# Side-chain swaps in a minibinder against a phage tail tube protein

The target was a phage tail tube protein from Erysipelotrichaceae.

Target sequence: MGKIKRSLLKTFLNTDPGKGEGHEVWSLINKGVTSQNYQYNPETTTETYIGDDSASTSVDSYKVSVQTPMTAIQGEPVYDYIDGLRKKRAVGADCETQVLIVNAYDKQAGGAFSAELNQATIQITEFGGDGGKPITLQFTIALNGDPTLGTAKIEANGKVTFTKTVVGG

Starting minibinder: SEFSEDEIDYLVGLAYLYALDRGEDPSDISEEELYEVLKNIEGYPEEEARELAKEVVAILRRRRQQ

Predicted structure:
Amino acid sequence: MGKIKRSLLKTFLNTDPGKGEGHEVWSLINKGVTSQNYQYNPETTTETYIGDDSASTSVDSYKVSVQTPMTAIQGEPVYDYIDGLRKKRAVGADCETQVLIVNAYDKQAGGAFSAELNQATIQITEFGGDGGKPITLQFTIALNGDPTLGTAKIEANGKVTFTKTVVGG
Amino acid sequence: SEFSEDEIDYLVGLAYLYALDRGEDPSDISEEELYEVLKNIEGYPEEEARELAKEVVAILRRRRQQ
């Protein structure tokens, strides 16, 4: 089959930020989340040059945001982390963490997967929901700056290790 | 094992993720289930899929210390 299953796009959140590089606690965003989309929001410039009959469009930058509607499940590491920020009404640096995107469909050397490490800001948007339904905690993840490209290896015990790709200079 | 460490490590990671998708403990994945994934999705020959499924399941059930 040539189609890539959605389940092979894995998003890990560092649920213990501030411990330094290599000390992240990678927690999978999955339980309670039935839909999550990376919105790249391109910024473009479109021009028609005086010698051309058709316009040209260029992409200048991306503003990446990730909408995460999450059912509240007490004891789940991602929920507990975000709920802790909500209770404190955390601001500034207290909302900063990392997101590791693991492309589990993209095999790499050393038994690893293609991965992208992002600096991130958590933005809590809603908490509650309709009567008679489970509580939801909705948050948006803003991905700051450019990603660090690399690989992620997942050990039998569930440990996730990110290795940065060194760009030859 | 006749398979490279890299291939085994990749398949261990893949099996772990398949179990997480089902909301199950990775140590509970059956050899038959993993065999079917290896044969039908990853395209391994039947004999290799059987051997790999046994080895990967055993690794997941022992779970690495640390």
């Amino acid at each position: 089959m040539g189609k890539i299953k959605r389940s092979l796009l894995k998003t890990f959140l560092n649920t213990d930020p501030g411990k330094g590089e290599g000390h992240e606690v990678w927690s999978l965003i999955n339980k309670g989340v039935t839909s999550q989309n990376y919105q790249y929001n391109p910024e473009t410039t479109t021009e028609t040059y005086i010698g051309d009959d058709s316009a040209s469009t260029s992409v200048d930058s991306y503003k990446v945001s990730v909408q995460t509607p999450m059912t509240a499940i007490q004891g789940e590491p991602v929920y507990d982390y975000i709920d802790g920020l909500r209770k404190k009404r955390a601001v500034g640096a207290d909302c900063e963490t990392q997101v590791l995107i693991v492309n589990a469909y993209d095999k790499q050397a050393g038994g690893a997967f293609s991965a992208e490490l992002n600096q991130a800001t958590i933005q809590i948007t809603e908490f509650g929901g309709d009567g008679g339904k489970p509580i939801t905690l909705q948050f948006t993840i803003a991905l700051n700056g450019d990603p660090t490209l690399g690989t992620a290896k997942i050990e039998a015990n569930g440990k996730v290790t990110f290795t940065k790709t060194v760009v030859g200079g | 094992s006749e398979f490279s460490e890299d291939e085994i490590d990749y398949l261990v990671g893949l099996a772990y993720l398949y179990a997480l998708d089902r909301g199950e403990d990775p140590s509970d994945i059956s050899e038959e289930e993993l065999y079917e994934v290896l044969k039908n999705i990853e395209g391994y020959p039947e004999e290799e899929a059987r051997e790999l499924a046994k080895e990967v399941v055993a690794i997941l059930r022992r779970r690495r210390q640390q």

Every structure and outcome below was computed, and none was confirmed by experiment.

## 1. D6L

Binder D6, in helix 1, lay against target G110 and hydrogen-bonded to its backbone. The D6L variant, set against the starting design, was a weaker predicted binder, so the start remained the working design. No reliable pose emerged. A leucine side chain cannot form that hydrogen bond, which may explain the loss.

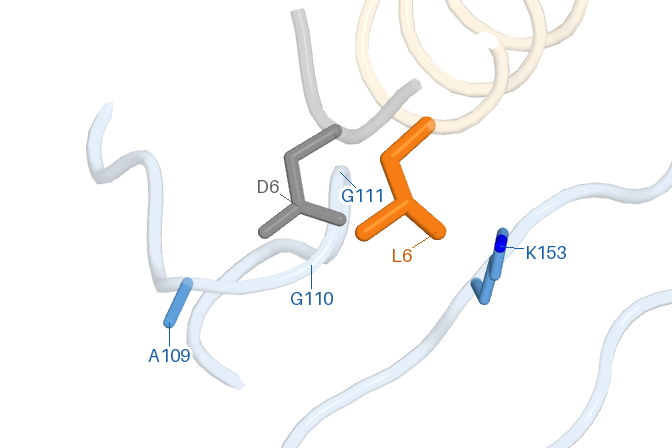
D6L near target G110 and G111, with the old side chain gray, the new one orange and target residues blue. Dashes in these pictures mark polar contacts in a single prediction; the discussion ignores those that don't recur across predictions.

## 2. L17E

Binder L17, also in helix 1, touched target K10 and I154. The swap's predicted effect was a looser hold, and it was dropped. The binder could not be placed with confidence. Although glutamate could in principle pair with K10, its charge probably suited nonpolar I154 poorly.

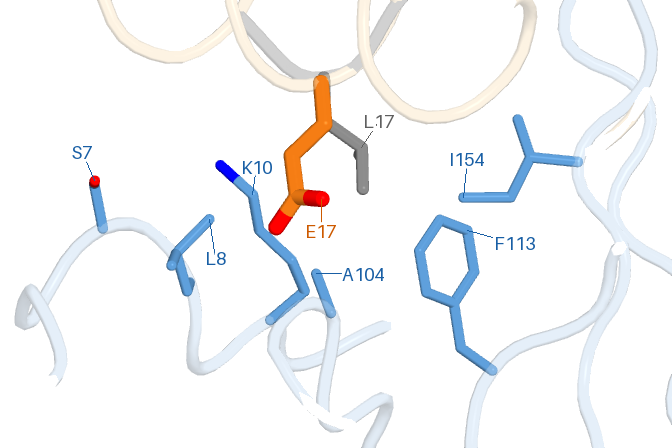
L17E laid onto the earlier design's pose, near target K10 and I154.

## 3. L17N

The same leucine, beside target K10 and I154, became a neutral, polar asparagine. According to the model, L17N decreased binding, and leucine stayed. The pose was again uncertain. Together with L17E, this suggested that the position needed hydrophobic surface, and that avoiding charge was not enough.

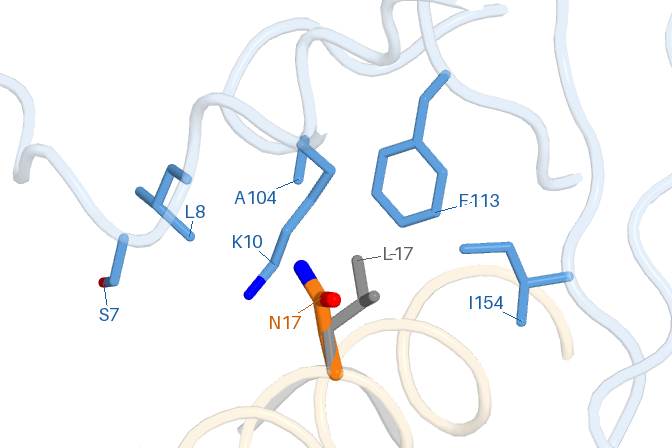
L17N laid onto the earlier design's pose, near target K10, F113 and I154.

## 4. L14D+Q66M

Binder L14 in helix 1 grazed target A104 and F113, while Q66, at the chain's end, had no lasting contact. The variant was a weaker predicted binder than the working design and was set aside. It gave no dependable pose. A charge beside nonpolar residues was a plausible cause, but this design did not separate the swaps.

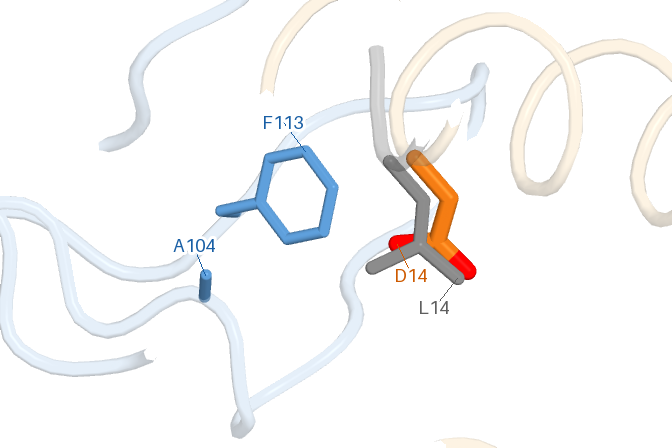
L14D beside target A104 and F113.

## 5. Y10H+I41D

Binder Y10 in helix 1 rested on target K107, G111 and F113, and I41 in helix 2 brushed target K5. The predicted hold became far tighter, and this became the working design.

H10 kept K107 and F113, while D41 formed a salt bridge with K5. The pose shifted: binder L20 gained target F12 and G158, and binder D21 reached target L28, whereas binder D6 left G110 and binder D9 lost its salt bridge to target K153. An acid facing lysine and a smaller ring may both have helped, but neither could be credited alone.

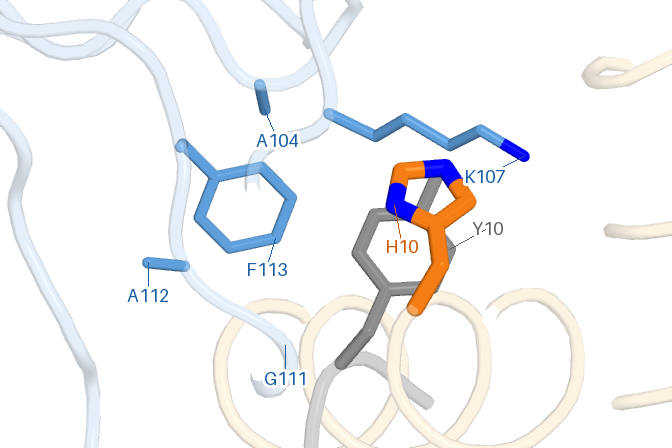
Y10H among target K107, G111 and F113.

## 6. L60F

In the working design, binder L60 in helix 3 had no consistent target contact. In the model, L60F increased binding, and it was carried forward.

F60 reached target A156, and the pose moved again. Binder D6 recovered its hydrogen bond to target G110 and binder D9 met target K153, while binder Y16 lost target E155 and binder L20 lost target F12 and G158. The larger side chain probably closed a gap, though the repositioning may also have contributed.

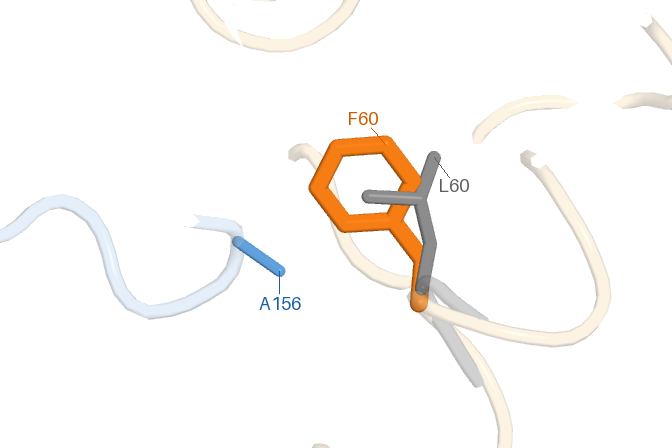
L60F beside target A156, with the old binder laid onto the new pose.

## 7. H10Y+F60L

Both swaps restored starting residues. Binder H10 now touched target K107, G111, A112 and F113 and hydrogen-bonded to the backbone of Q108 and A112; binder F60 touched target A156. The variant was a weaker predicted binder, so H10 and F60 stayed.

Y10 kept most of the packing without the hydrogen bonds, L60 still reached A156, and binder Y16 gained target N157. Losing histidine's bonds was a likely cost, but the smaller residue at 60 could have shared the blame.

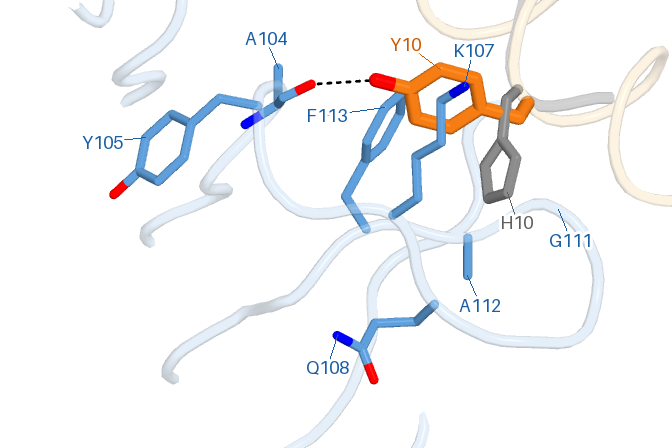
H10Y near target K107, Q108, A112 and F113.

## 8. R63A

Binder R63 in helix 3 formed a salt bridge with target E155 and leaned on A156. The computed effect was a tighter hold, and R63A joined the working design. A63 kept the A156 contact, and binder V12 gained one with E155. Exposed salt bridges often contribute little, and trimming the long arginine may have let this patch settle closer.

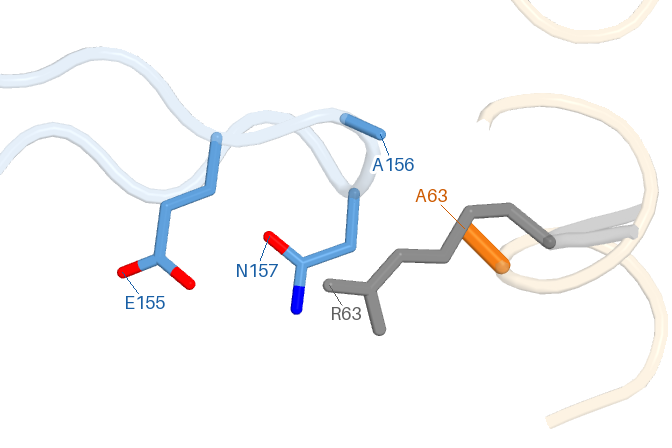
R63A beside target E155, A156 and N157.

## 9. D9L+H10F

Binder D9 in helix 1 touched target G111 and paired with K153, while H10 bonded to the target backbone at Q108 and A112. According to the model, the swaps greatly decreased binding, and both were discarded.

L9 only skimmed the target, F10 kept just K107 and G111, and binder V12 lost target E155. Neither new side chain could hydrogen-bond, which suggested that this patch favored polar partners.

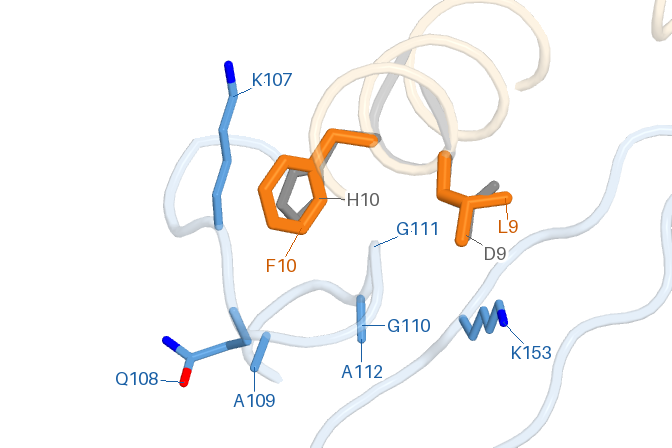
D9L+H10F near target K107, Q108, G111, A112 and K153.

## 10. Y16W

Binder Y16 in helix 1 sat against target I154 and G158. Set against the working design, Y16W was a far weaker predicted binder and was not adopted.

W16 added contacts with target A156 and N157 and hydrogen bonds to the backbone of E155 and A156, while binder V12 lost E155. These contacts did not explain so large a drop, and a busier interface was evidently no guarantee of improvement.

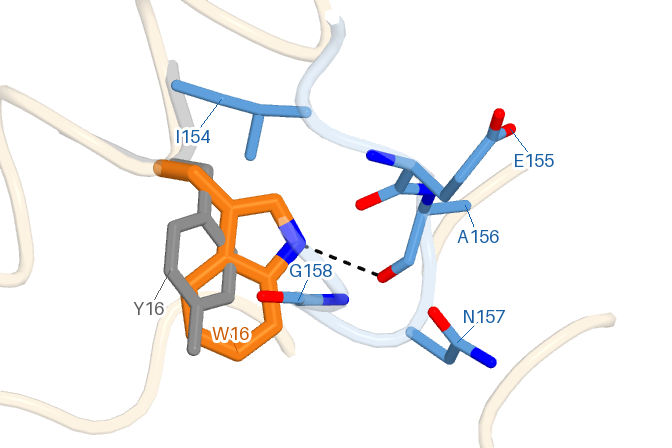
Y16W alongside target I154 through G158.

## 11. L14Y

Binder L14 now rested against target F113. The modelled hold with tyrosine was looser, and leucine was retained. Y14 touched target L8 instead of F113, perhaps because its long, rigid side chain did not fit where leucine had sat.

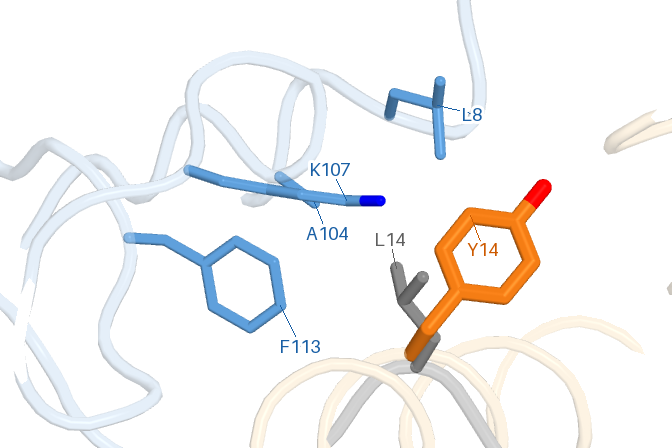
L14Y near target L8 and F113.

## 12. D21N

Binder D21 in helix 1 formed a salt bridge with target K10. The model indicated that D21N decreased binding, so aspartate stayed. N21 made only glancing contact with target S7, K10 and N30. Because asparagine is about the size of aspartate, the missing charge was the likeliest cause.

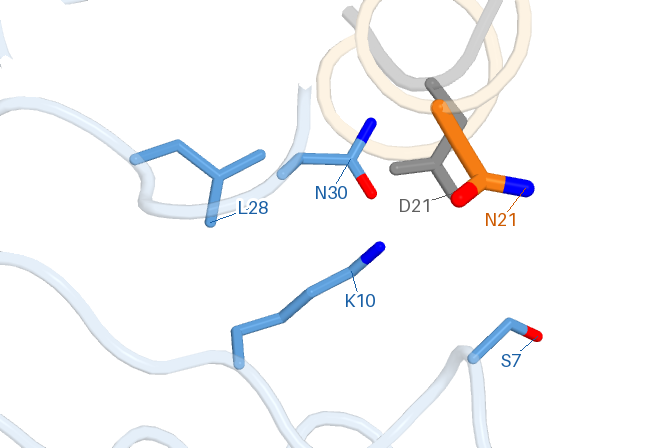
D21N near target S7, K10 and N30.

## 13. Y16W+L20Q

Binder Y16 touched target I154 and G158, and L20, a helical turn away, touched target L28. The variant was a stronger predicted binder and became the working design.

W16 lay against target F12, I154 and G158, without the hydrogen bonds of design 10. Q20 kept L28 and made a backbone hydrogen bond to target N30. Binder V12 lost target E155, and binder L17 lost target F12. Since Y16W alone had fared far worse on the same background, L20Q made the difference, possibly by letting tryptophan settle toward F12. L20Q by itself was untested.

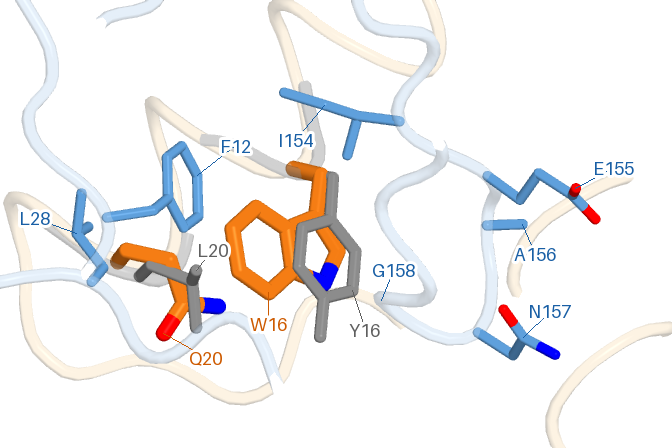
Y16W+L20Q near target F12, L28, I154 and G158.

## 14. D6S+F60Y

Binder D6 bonded to the backbone of target G110, and F60 contacted target A156. The predicted hold loosened, and neither swap was kept.

S6 bonded to the backbone of target G111 instead, and Y60 still touched A156. Binder A63 lost A156, while binder W16 gained target L28. Either the shorter, uncharged serine or tyrosine's added hydroxyl could have disturbed the fit.

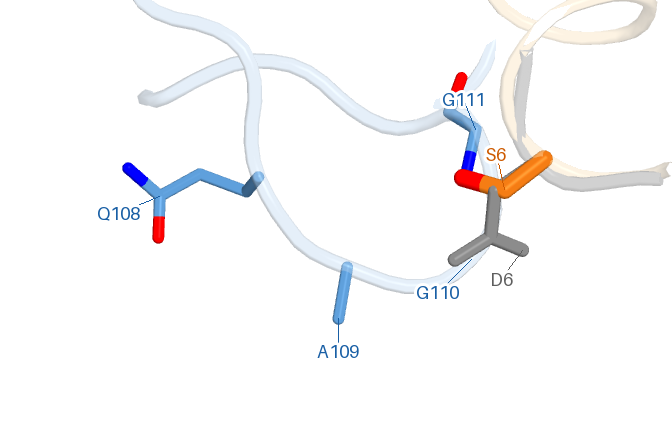
D6S beside target G110 and G111.

## 15. D6L+G13E

Binder D6 held target G110, and G13 in helix 1 lightly met target F113 and I154. According to the model, the pair sharply decreased binding, and it was rejected. No trustworthy pose was found. D6L had already hurt an earlier design, and glutamate may have added to the damage by crowding a charge against nonpolar residues.

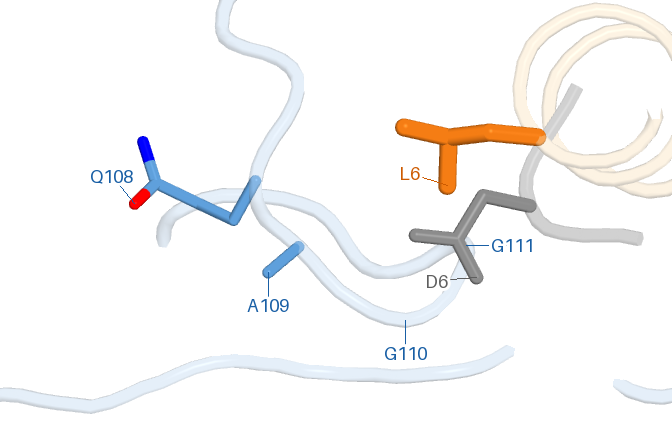
D6L beside target Q108 through G111.

## 16. E48D

Binder E48 in helix 3 had no persistent target contact. The E48D variant was predicted to be a roughly equivalent binder, and the working design kept E48. D48 also stayed clear of the target, so shortening this acid probably changed little.

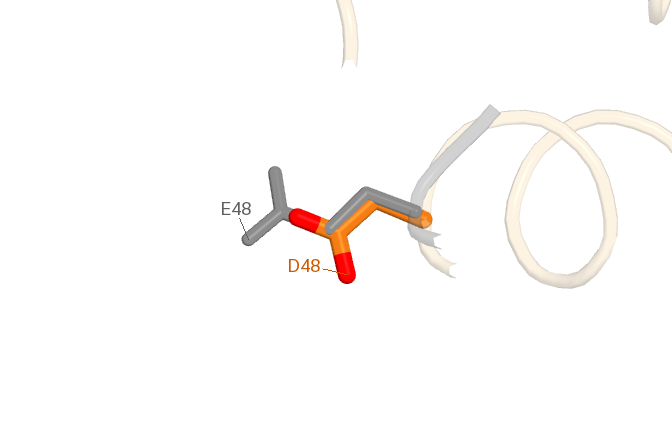
E48D, with no target residue close enough to be drawn.

## 17. D6Y+G13Y

Tyrosines replaced binder D6, bonded to target G110, and binder G13, close to target F113 and I154. The computed hold was far looser, and the working design stood. The pose could not be assigned reliably. Position 13 may have had little room for a side chain, but both swaps tried there came with a swap at 6, leaving that unproven.

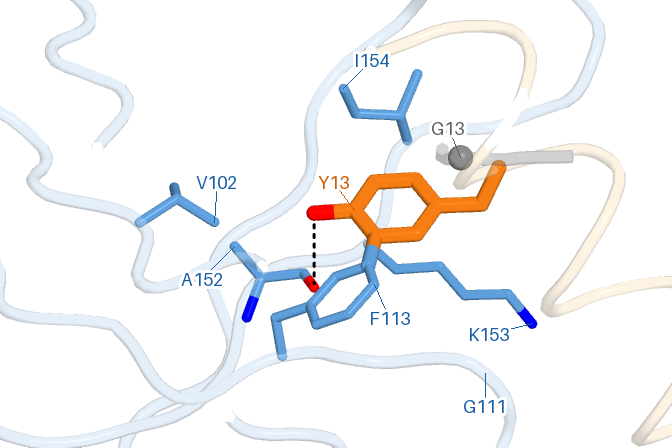
G13Y near target F113, K153 and I154.

## 18. L14D

Binder L14, against target F113, became aspartate, this time alone. In the model, L14D greatly decreased binding and was dropped.

D14 formed a salt bridge with target K107, but the bridges from binder E42 to K107 and from binder D41 to target K5 disappeared. Binder A63 gained target N157. The new acid apparently gave up hydrophobic packing to compete for a lysine that already had a partner.

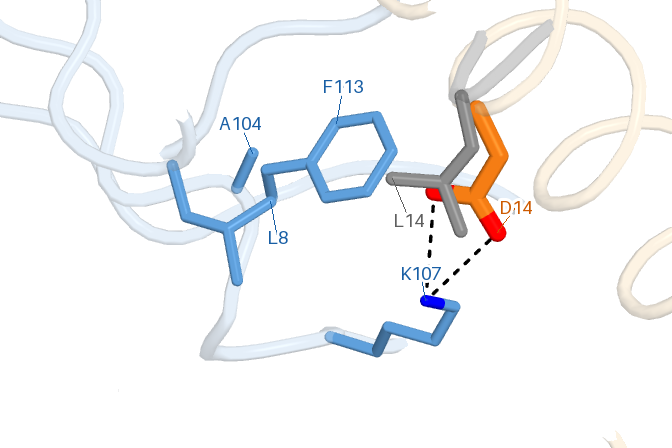
L14D near target K107 and F113.

## 19. I29L

Binder I29 lay in a loop, without stable target contact. The I29L variant was about equal to the working design in predicted binding and was not carried forward. L29 likewise stayed off the target, which probably explained the tie, although binder L14 gained contact with target A104.

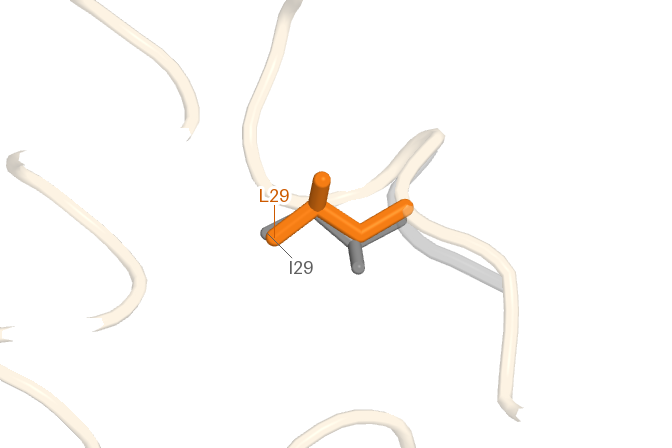
I29L, with no target residue near enough to be shown.

## What the predictions favored

The best design overall was design 13, carrying Y10H+Y16W+L20Q+I41D+L60F+R63A. It was predicted to bind far better than the start, with a confidently modelled interface.

Final sequence: SEFSEDEIDHLVGLAWLYAQDRGEDPSDISEEELYEVLKNDEGYPEEEARELAKEVVAIFRRARQQ

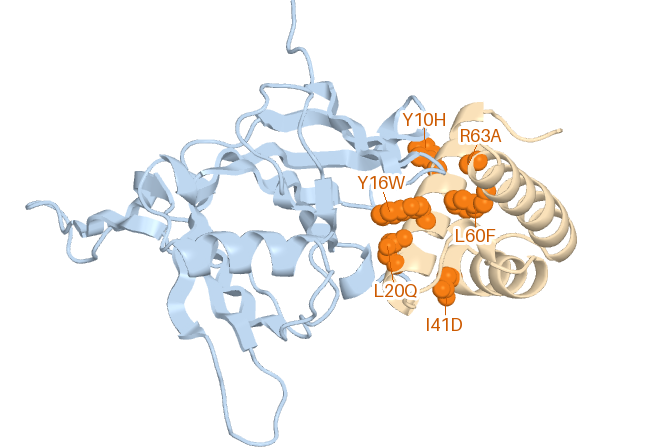
The whole final complex, with the target pale blue, the binder pale orange and side chains that differ from the start as orange spheres.

Helix 1 carried most of the interface. Near its beginning, the predictions favored polar side chains: binder D6 for the backbone of target G110, D9 for target K153, and H10 for the backbone of target Q108 and A112. In its middle they favored hydrophobic ones: binder L14 against target F113, L17 against target K10 and I154, and W16 against target F12, I154 and G158. That tryptophan was favored only alongside binder Q20.

Around this core, binder acids D21, D41 and E42 paired with target K10, K5 and K107, respectively. On helix 3, the predictions preferred phenylalanine at 60 and a small alanine at 63, both against target A156.

They disfavored polar residues at binder position 17, aspartate or tyrosine at 14, and removal of the charge at 21. Every design that replaced D6, D9, H10 or G13 also lost predicted binding, though mostly through paired swaps. An added hydrogen bond or salt bridge was not enough by itself, particularly when existing contacts were lost along the way.